The target is an endonuclease/exonuclease/phosphatase domain-containing protein from Araneus ventricosus.

Target sequence: MMDCLIAWNCRGFRSKICHIKDLIYEVHVVCIALQETYLKPADISKIKRYSLVRKDNENESGRASGGVALLVSHDTPSSIITLHTNLQAVAVRVMLSNLVTVCTLYLPPSTNVNDRDLDRLVDELPTPFIIIEDFNGHNPLWGSKNTNPRGRQIEEFINTHSLCLLNNGKDTYFHQRSRTFHSLDLALCTPSLAPYFNFRVGVDLRDSDHFPIFLDRVNVVSTSITLLVS

Starting minibinder sequence: MSKDEYRNPVPGNLSGMSLEEQVEFLKEAKEFYEKVEKKLRKKYKGKKILGIRVIIRIDGQTASVPLRGLQEVIDALEQRIKELQ

This is the structural model for those sequences.
Amino acid sequence: MMDCLIAWNCRGFRSKICHIKDLIYEVHVVCIALQETYLKPADISKIKRYSLVRKDNENESGRASGGVALLVSHDTPSSIITLHTNLQAVAVRVMLSNLVTVCTLYLPPSTNVNDRDLDRLVDELPTPFIIIEDFNGHNPLWGSKNTNPRGRQIEEFINTHSLCLLNNGKDTYFHQRSRTFHSLDLALCTPSLAPYFNFRVGVDLRDSDHFPIFLDRVNVVSTSITLLVS
Amino acid sequence: MSKDEYRNPVPGNLSGMSLEEQVEFLKEAKEFYEKVEKKLRKKYKGKKILGIRVIIRIDGQTASVPLRGLQEVIDALEQRIKELQ
Repeated sequence: MMDCLIAWNCRGFRSKICHIKDLIYEVHVVCIALQETYLKPADISKIKRYSLVRKDNENESGRASGGVALLVSHDTPSSIITLHTNLQAVAVRVMLSNLVTVCTLYLPPSTNVNDRDLDRLVDELPTPFIIIEDFNGHNPLWGSKNTNPRGRQIEEFINTHSLCLLNNGKDTYFHQRSRTFHSLDLALCTPSLAPYFNFRVGVDLRDSDHFPIFLDRVNVVSTSITLLVS
Repeated sequence: MSKDEYRNPVPGNLSGMSLEEQVEFLKEAKEFYEKVEKKLRKKYKGKKILGIRVIIRIDGQTASVPLRGLQEVIDALEQRIKELQ
């Protein structure tokens, strides 16, 4: 039995509820990080044996826009981390052999993100932590052909905070209009956690334009170290 | 840009190992990471190391670890060894 963390930009929590339940059935899920939940505060969401920790978001017209959540198994001791950020982010502390902070966030592609807001978010996360999220940035470091401004910003962020990138270079997103694939969803962790988690991308979009990404808890096996210099 | 590759001479699959074998393997892996970390620190002594990353292979998957964070990986291996003893 292998504990698993999942992240998925689901493009609507309520419309994807059956897919979320399927993911829970397929693996031993400790926690699912969800982006673009499109939940309004009055929406009630219930999944048996799971708690939903959420931060909803609305656009100027009052419609649900973006939003993030963490769906946490009742089988895992956990507590909520209260964040003081403008970012669409939520975090929990979960027991996975040791206490680990799991944080998810959603950075809309059209929204400028202040480096200071990212720095403040990291300062609020008890270590060790995992950030699994949709950054909407392009960078060869996680498999993109080119670097865009967001991707450069995120590379600088992960270097400044000495974060490990668990991504394997595979694409996580399908852009229907251009019929192109991109890597937009990242799994980052403090270095102490890198030996314990492997990254994989799901094979099925499950009616979203993003694939679910998975972090499987594993033992460390190393056969090489390759230095990359940027 | 330079690219170096270092290999652990005793690649391991912990499945099926006794507890003592797991501990010995983790000690060897830790020593391997320590040796590589020392070499890279010496290579980049007096130079900016922000943005220098290493790729480590973990059970057929890879992780991109900043050189500045490699000591934390080493410390995590030491902690794992202590937990198994």

All structures and effects on binding described here came from computational prediction, not from experiment.

Met1Gln, at the binder's N-terminus, left predicted binding essentially unchanged. Methionine had rested against target Val229, whereas the more polar glutamine only grazed it, so this hydrophobic contact seemed to be worth little. The starting design remained the current lead.

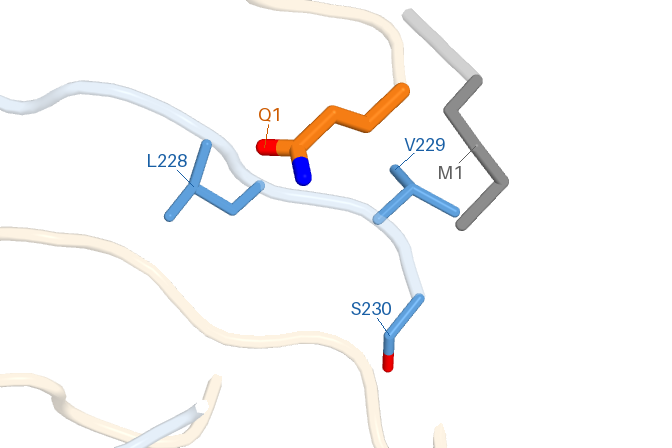
Met1Gln near target Leu228, Val229 and Ser230, with the old side chain in gray, the new one in orange and target residues in blue. The close-ups each come from a single predicted structure, whose polar contacts are dashed; the text follows the consensus of the predictions, so the two can differ.

Ser64Asn, in the binder's second strand, was predicted to stabilize the complex. Serine had formed a backbone hydrogen bond with target Leu165, and asparagine kept it while also lying against that leucine. The longer side chain probably added useful contact to an existing backbone pairing. Binder Arg53 also traded its contact with target Leu141 for one with Ile158. This mutant became the current lead.

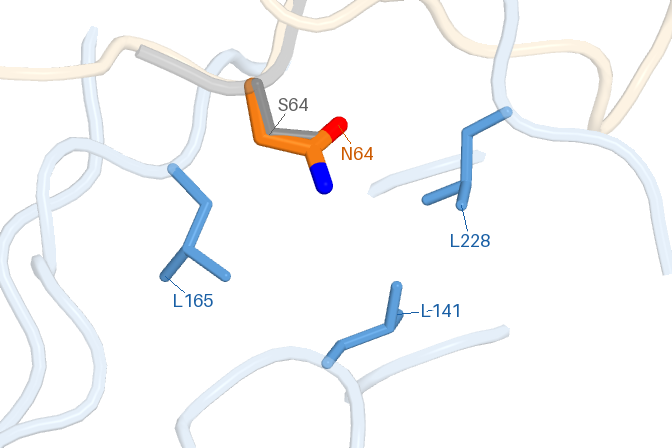
Ser64Asn with target Leu141, Leu165 and Leu228.

With Ile56Ala, in the first strand, the modelled interface deteriorated. Both residues only brushed target Ser222, Ser224 and Ile225, so direct contacts did not explain the result. Isoleucine suits a β-strand better than alanine and may have supported the binder's own fold.

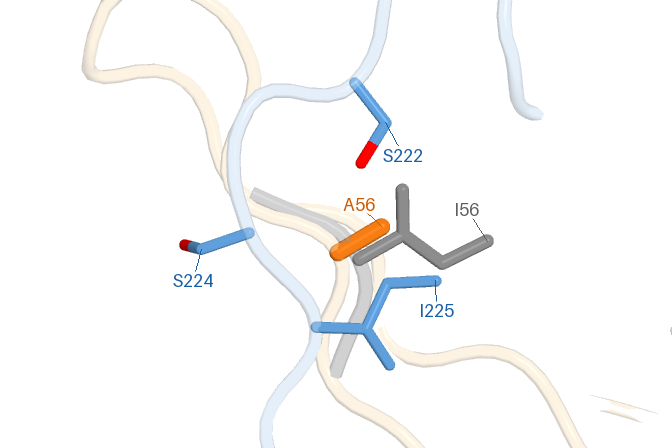
Ile56Ala beside target Ser222, Ser224 and Ile225.

Asn8Arg, in the N-terminal loop, made no appreciable difference to the calculation and was not kept. Asparagine had hydrogen-bonded to the backbones of target Ser222 and Thr223, while arginine found no lasting partner. These bonds to the target's C-terminal stretch were apparently dispensable.

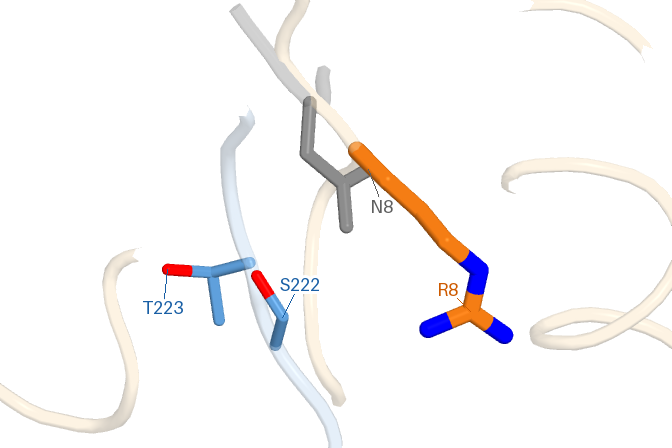
Asn8Arg with target Ser222 and Thr223.

Gly51Tyr, in the loop before the first strand, was predicted to destabilize the complex severely. Glycine had made only glancing contact with target Asn159, and the tyrosine mutant could not be placed reliably on the target. The loop may have needed glycine's backbone freedom or lacked room for a ring.

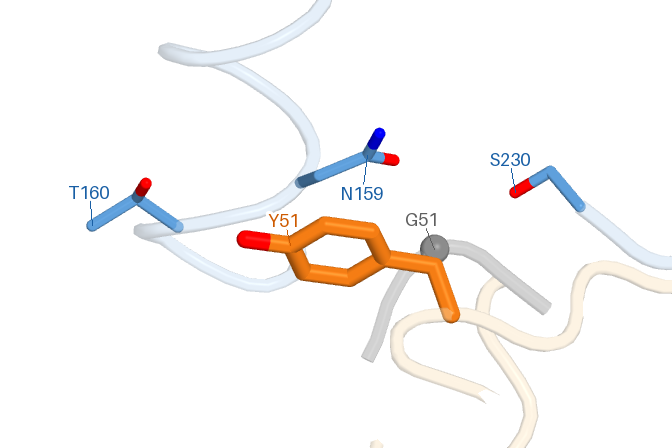
Gly51Tyr near target Asn159, Thr160 and Ser230.

Ala63Ile, in the second strand, was favored by the calculation. Alanine had scarcely reached target Leu165, Leu166 and Ala194, but isoleucine settled against Cys164, Leu166 and Ala194. A branched hydrocarbon side chain likely filled this nonpolar patch better while suiting the strand. Binder Gln61 also gained a hydrogen bond to the backbone of target Phe199, and binder Ala76 met target Pro195. The mutant, which retained Asn64, became the current lead.

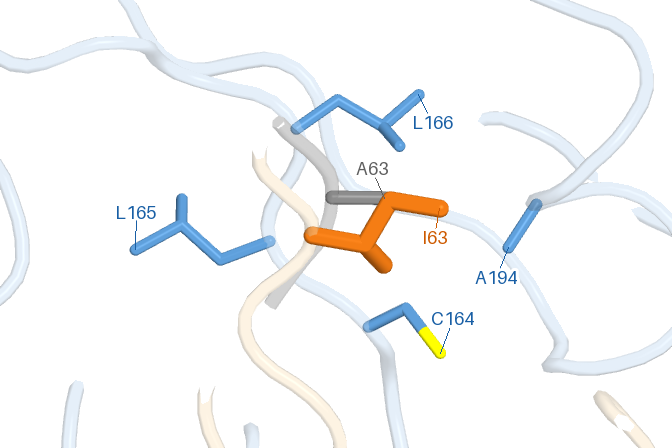
Ala63Ile with target Cys164, Leu165, Leu166 and Ala194.

Gln61Asn, in the same strand, was predicted to diminish binding sharply. Glutamine had hydrogen-bonded to the backbones of target Leu166 and Phe199 while lying against Asn198. Asparagine touched and hydrogen-bonded to Asn198 but lost those backbone bonds. Being one methylene shorter, it probably could not hold its amide where it would bridge the two target segments.

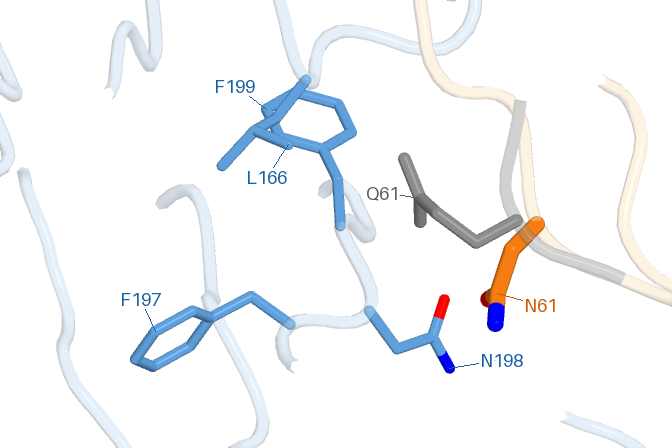
Gln61Asn among target Leu166, Phe197, Asn198 and Phe199.

The calculation strongly disfavored Gly60Leu, in the turn between the binder's strands. Neither residue had a persistent target contact, although binder Glu83 lost its hydrogen bond to target Tyr196. Tight turns often require backbone angles that glycine adopts most easily, so leucine may have strained the hairpin.

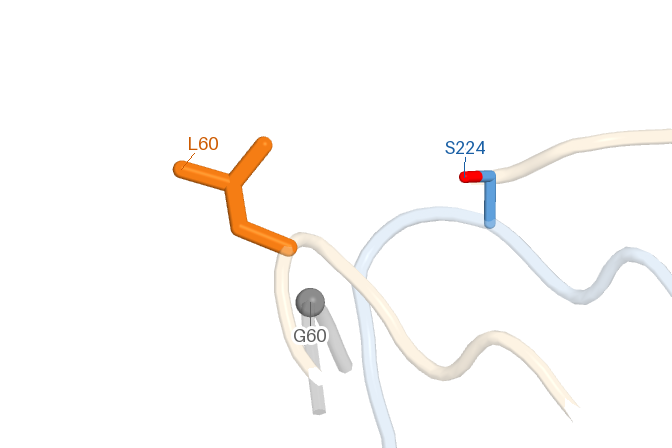
Gly60Leu near target Ser224.

Gln22Val, in the first helix, caused the modelled interface to deteriorate markedly. Glutamine had made no regular contact with the target, whereas valine met target Ile225 in a shifted pose. Other contacts appeared along the target's C-terminal stretch, but binder Gln61 lost its bond to target Phe199, and binder Leu50 left target Asn159. The new contacts seemed a poor exchange for the old ones.

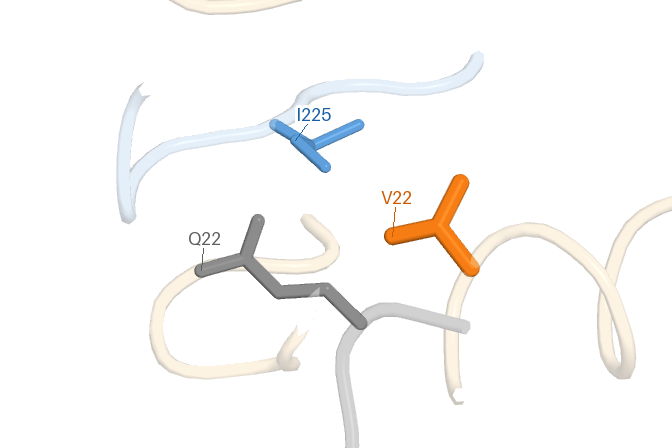
Gln22Val with target Ile225, the old binder laid onto the new pose.

Ala76Trp, in the second helix, was predicted to destabilize the complex greatly. Alanine had fitted against target Ser192 and Pro195, and with tryptophan no dependable binding arrangement emerged. The helix probably approached the target too closely here to admit an indole ring.

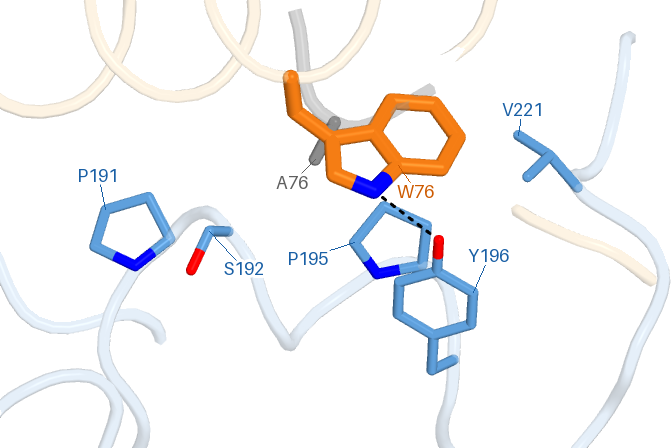
Ala76Trp with target Pro191, Ser192, Pro195, Tyr196 and Val221.

Tyr6Asn, in the N-terminal loop, was disfavored by the calculation. Tyrosine had no sustained target contact in the current lead, and asparagine made none either. Elsewhere, binder Arg68 lost hydrogen bonds to target Thr160 and Ser162, and binder Val73 left target Pro195. How the mutation produced these changes was unclear.

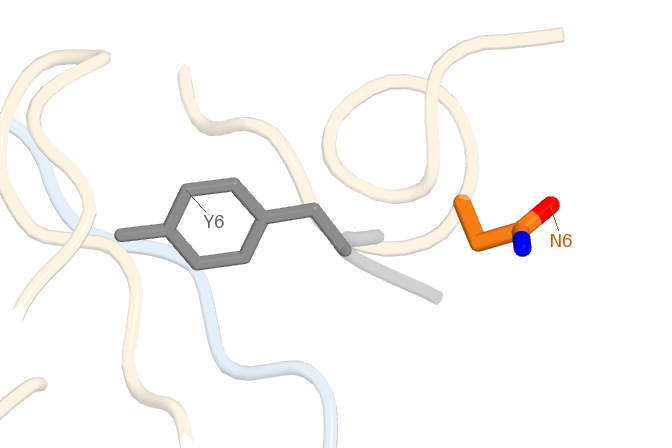
Tyr6Asn, with the old binder laid onto the new pose and no target residue close enough to be drawn.

A steep fall in predicted binding followed Pro66His, in the second strand. Proline had nestled against target Ser162, Leu163 and Cys164, while the histidine mutant had no position on the target that could be trusted. Proline's compact ring likely both fitted this surface and fixed the local backbone, which the larger, more flexible histidine could not do.

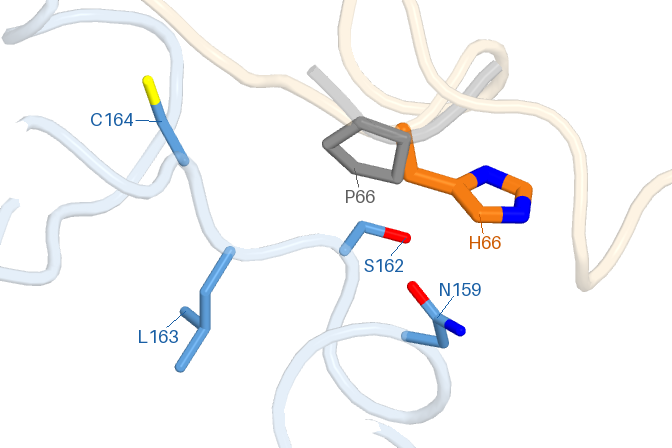
Pro66His with target Asn159, Ser162, Leu163 and Cys164.

Leu84Met, near the end of the second helix, was predicted to boost binding. Leucine had only skimmed target Asn219 and Val221, whereas methionine lay against Val220. Binder Ile58 also gained contact with target Pro195. The longer, unbranched side chain could presumably reach a hydrophobic partner that leucine missed. Met84 joined Ile63 and Asn64 in the current lead.

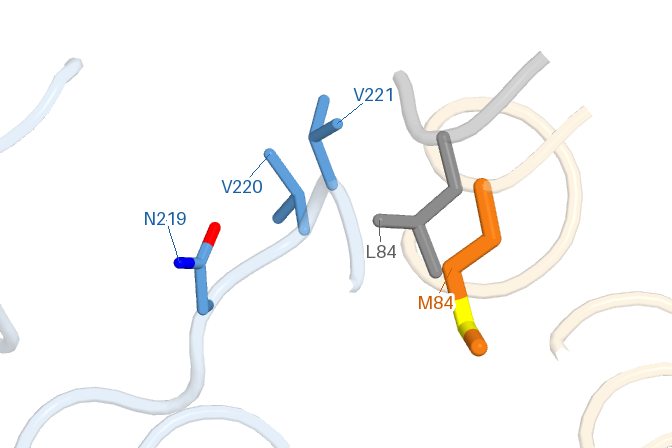
Leu84Met beside target Asn219, Val220 and Val221.

Leu19Pro, in the first helix, was heavily disfavored by the calculation. Neither residue engaged the target consistently, yet the pose moved. Binder Gln61 lost its bond to target Leu166, and binder Arg80 and Glu83 lost contacts with target Tyr196. Proline lacks a backbone amide hydrogen and may have disturbed the helix or its fit within the binder.

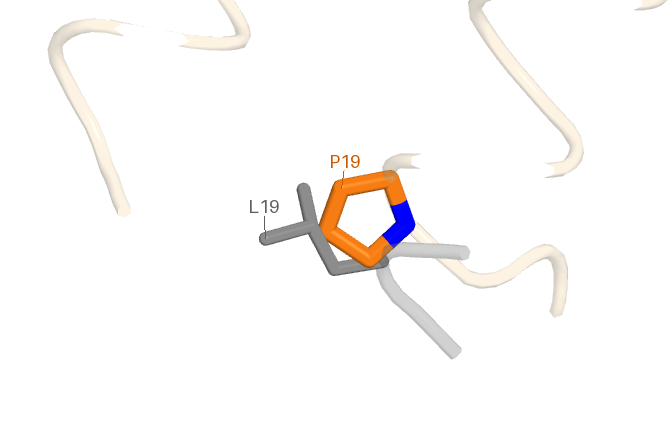
Leu19Pro, with the old binder laid onto the new pose and no target residue close enough to be drawn.

Leu77Val, in the second helix, was predicted to destabilize the complex. Valine still touched target Pro195, as leucine had, but the binder shifted. Its Val73 left that proline, and its Arg80 lost a backbone hydrogen bond to target Tyr196. Shorter and less suited to a helix, valine may have supported this face less well.

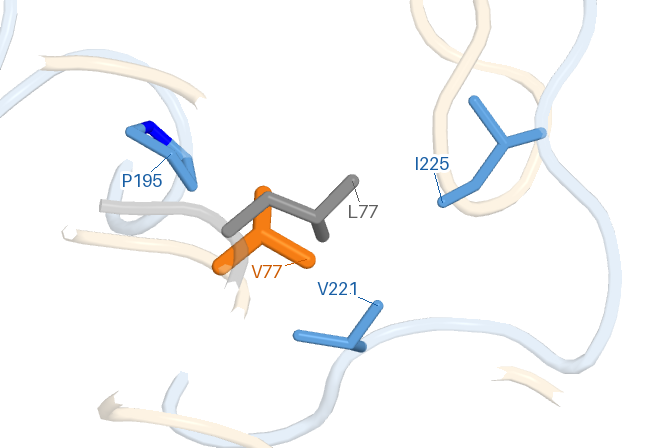
Leu77Val with target Pro195, Val221 and Ile225.

The modelled interface deteriorated badly with Leu50Ile, in the loop before the first strand. Isoleucine kept leucine's contact with target Asn159 and added Glu155. The pose changed, however, and binder Gln61 lost its bonds to target Leu166 and Phe199, as did binder Arg68 its bond to target Thr160. Branching closer to the backbone may have forced the rearrangement.

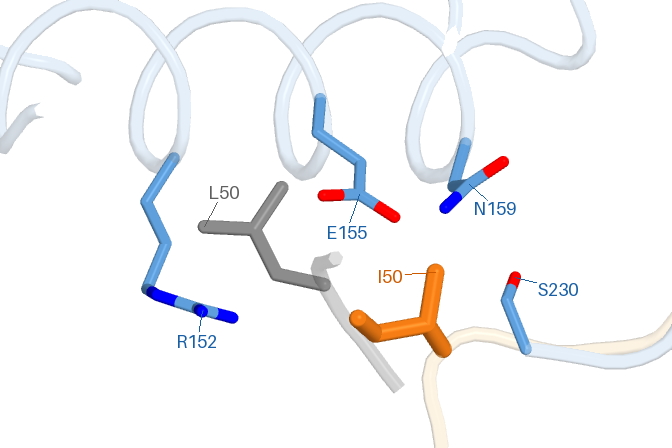
Leu50Ile with target Arg152, Glu155, Asn159 and Ser230, the old binder laid onto the new pose.

Gln61Phe was predicted to diminish binding substantially. The ring touched target Asn198 and Val218 but could not form glutamine's hydrogen bonds to the backbones of Leu166 and Phe199. The binder moved, and its Ala76 and Arg80 lost contacts with target Pro195. Together with the asparagine mutant, this suggested that the position needed both an amide and sufficient reach.

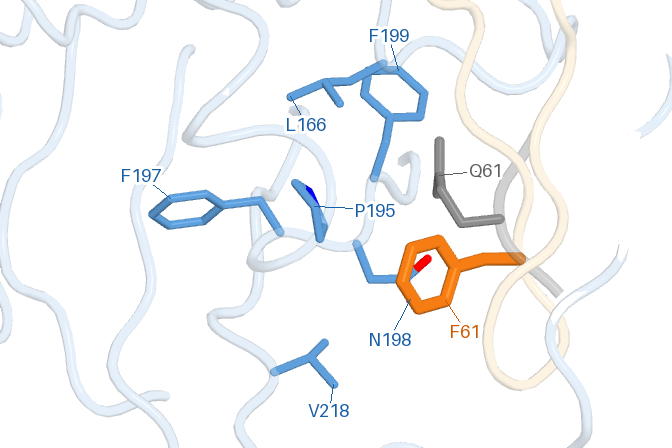
Gln61Phe among target Leu166, Pro195, Phe197, Asn198, Phe199 and Val218.

Gln79Val, in the second helix, was neither favored nor disfavored by the calculation and was not kept. Both side chains were at the fringe of target Tyr196. The pose shifted and binder Glu83 no longer lay against that tyrosine, with little net effect.

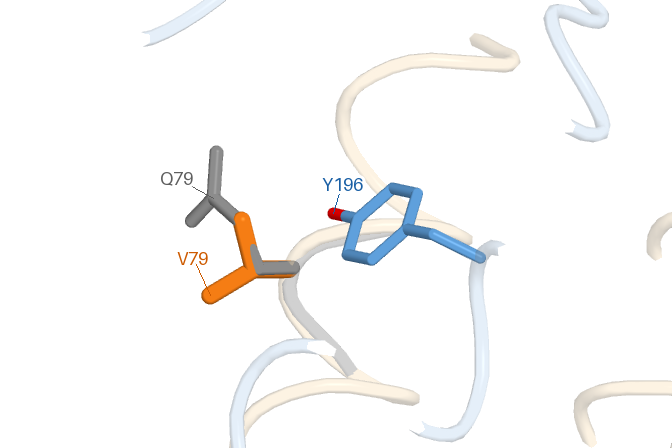
Gln79Val beside target Tyr196.

The best design overall carried Ala63Ile, Ser64Asn and Leu84Met. It was strongly favored over the starting design, and its interface was predicted with confidence.

Final sequence: MSKDEYRNPVPGNLSGMSLEEQVEFLKEAKEFYEKVEKKLRKKYKGKKILGIRVIIRIDGQTINVPLRGLQEVIDALEQRIKEMQ

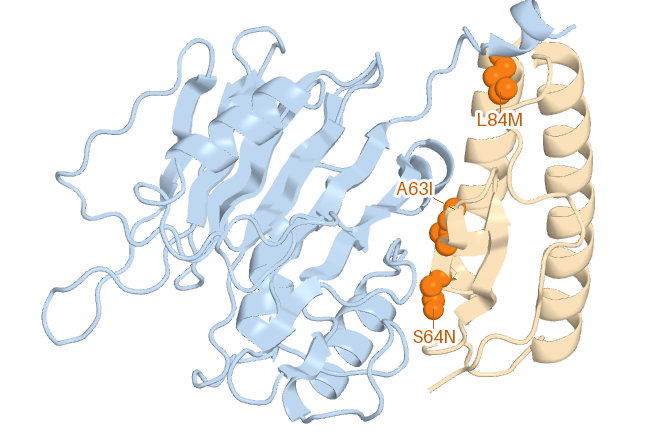
The final complex, with the target in pale blue, the binder in pale orange and the side chains that differed from the start as orange spheres.

The predictions favored a binder whose second strand lay along target Ser162 to Leu166 and whose second helix covered target Pro191 to Tyr196. On the strand, they favored glutamine at 61 to reach the target backbone, a branched hydrophobic residue at 63, asparagine at 64 against target Leu165, and proline at 66. On the helix, they favored small alanine at 76, leucine at 77 against target Pro195, and methionine at 84 to reach target Val220. Binder Arg53, Arg68, Arg80 and Glu83 supplied further hydrogen bonds, although they were never mutated.

The calculation disfavored bulky replacements for binder Gly51, Gly60, Pro66 and Ala76, a shorter or aromatic residue at 61, and isoleucine for Leu50. It also favored keeping Tyr6, Leu19, Gln22 and Ile56, despite their having little or no target contact in the leads tested. New contacts with target Ile225 to Val229 did not compensate when the binder shifted and Gln61 lost hydrogen bonds. The predicted gains all came from modest side-chain changes that added contact while preserving the pose.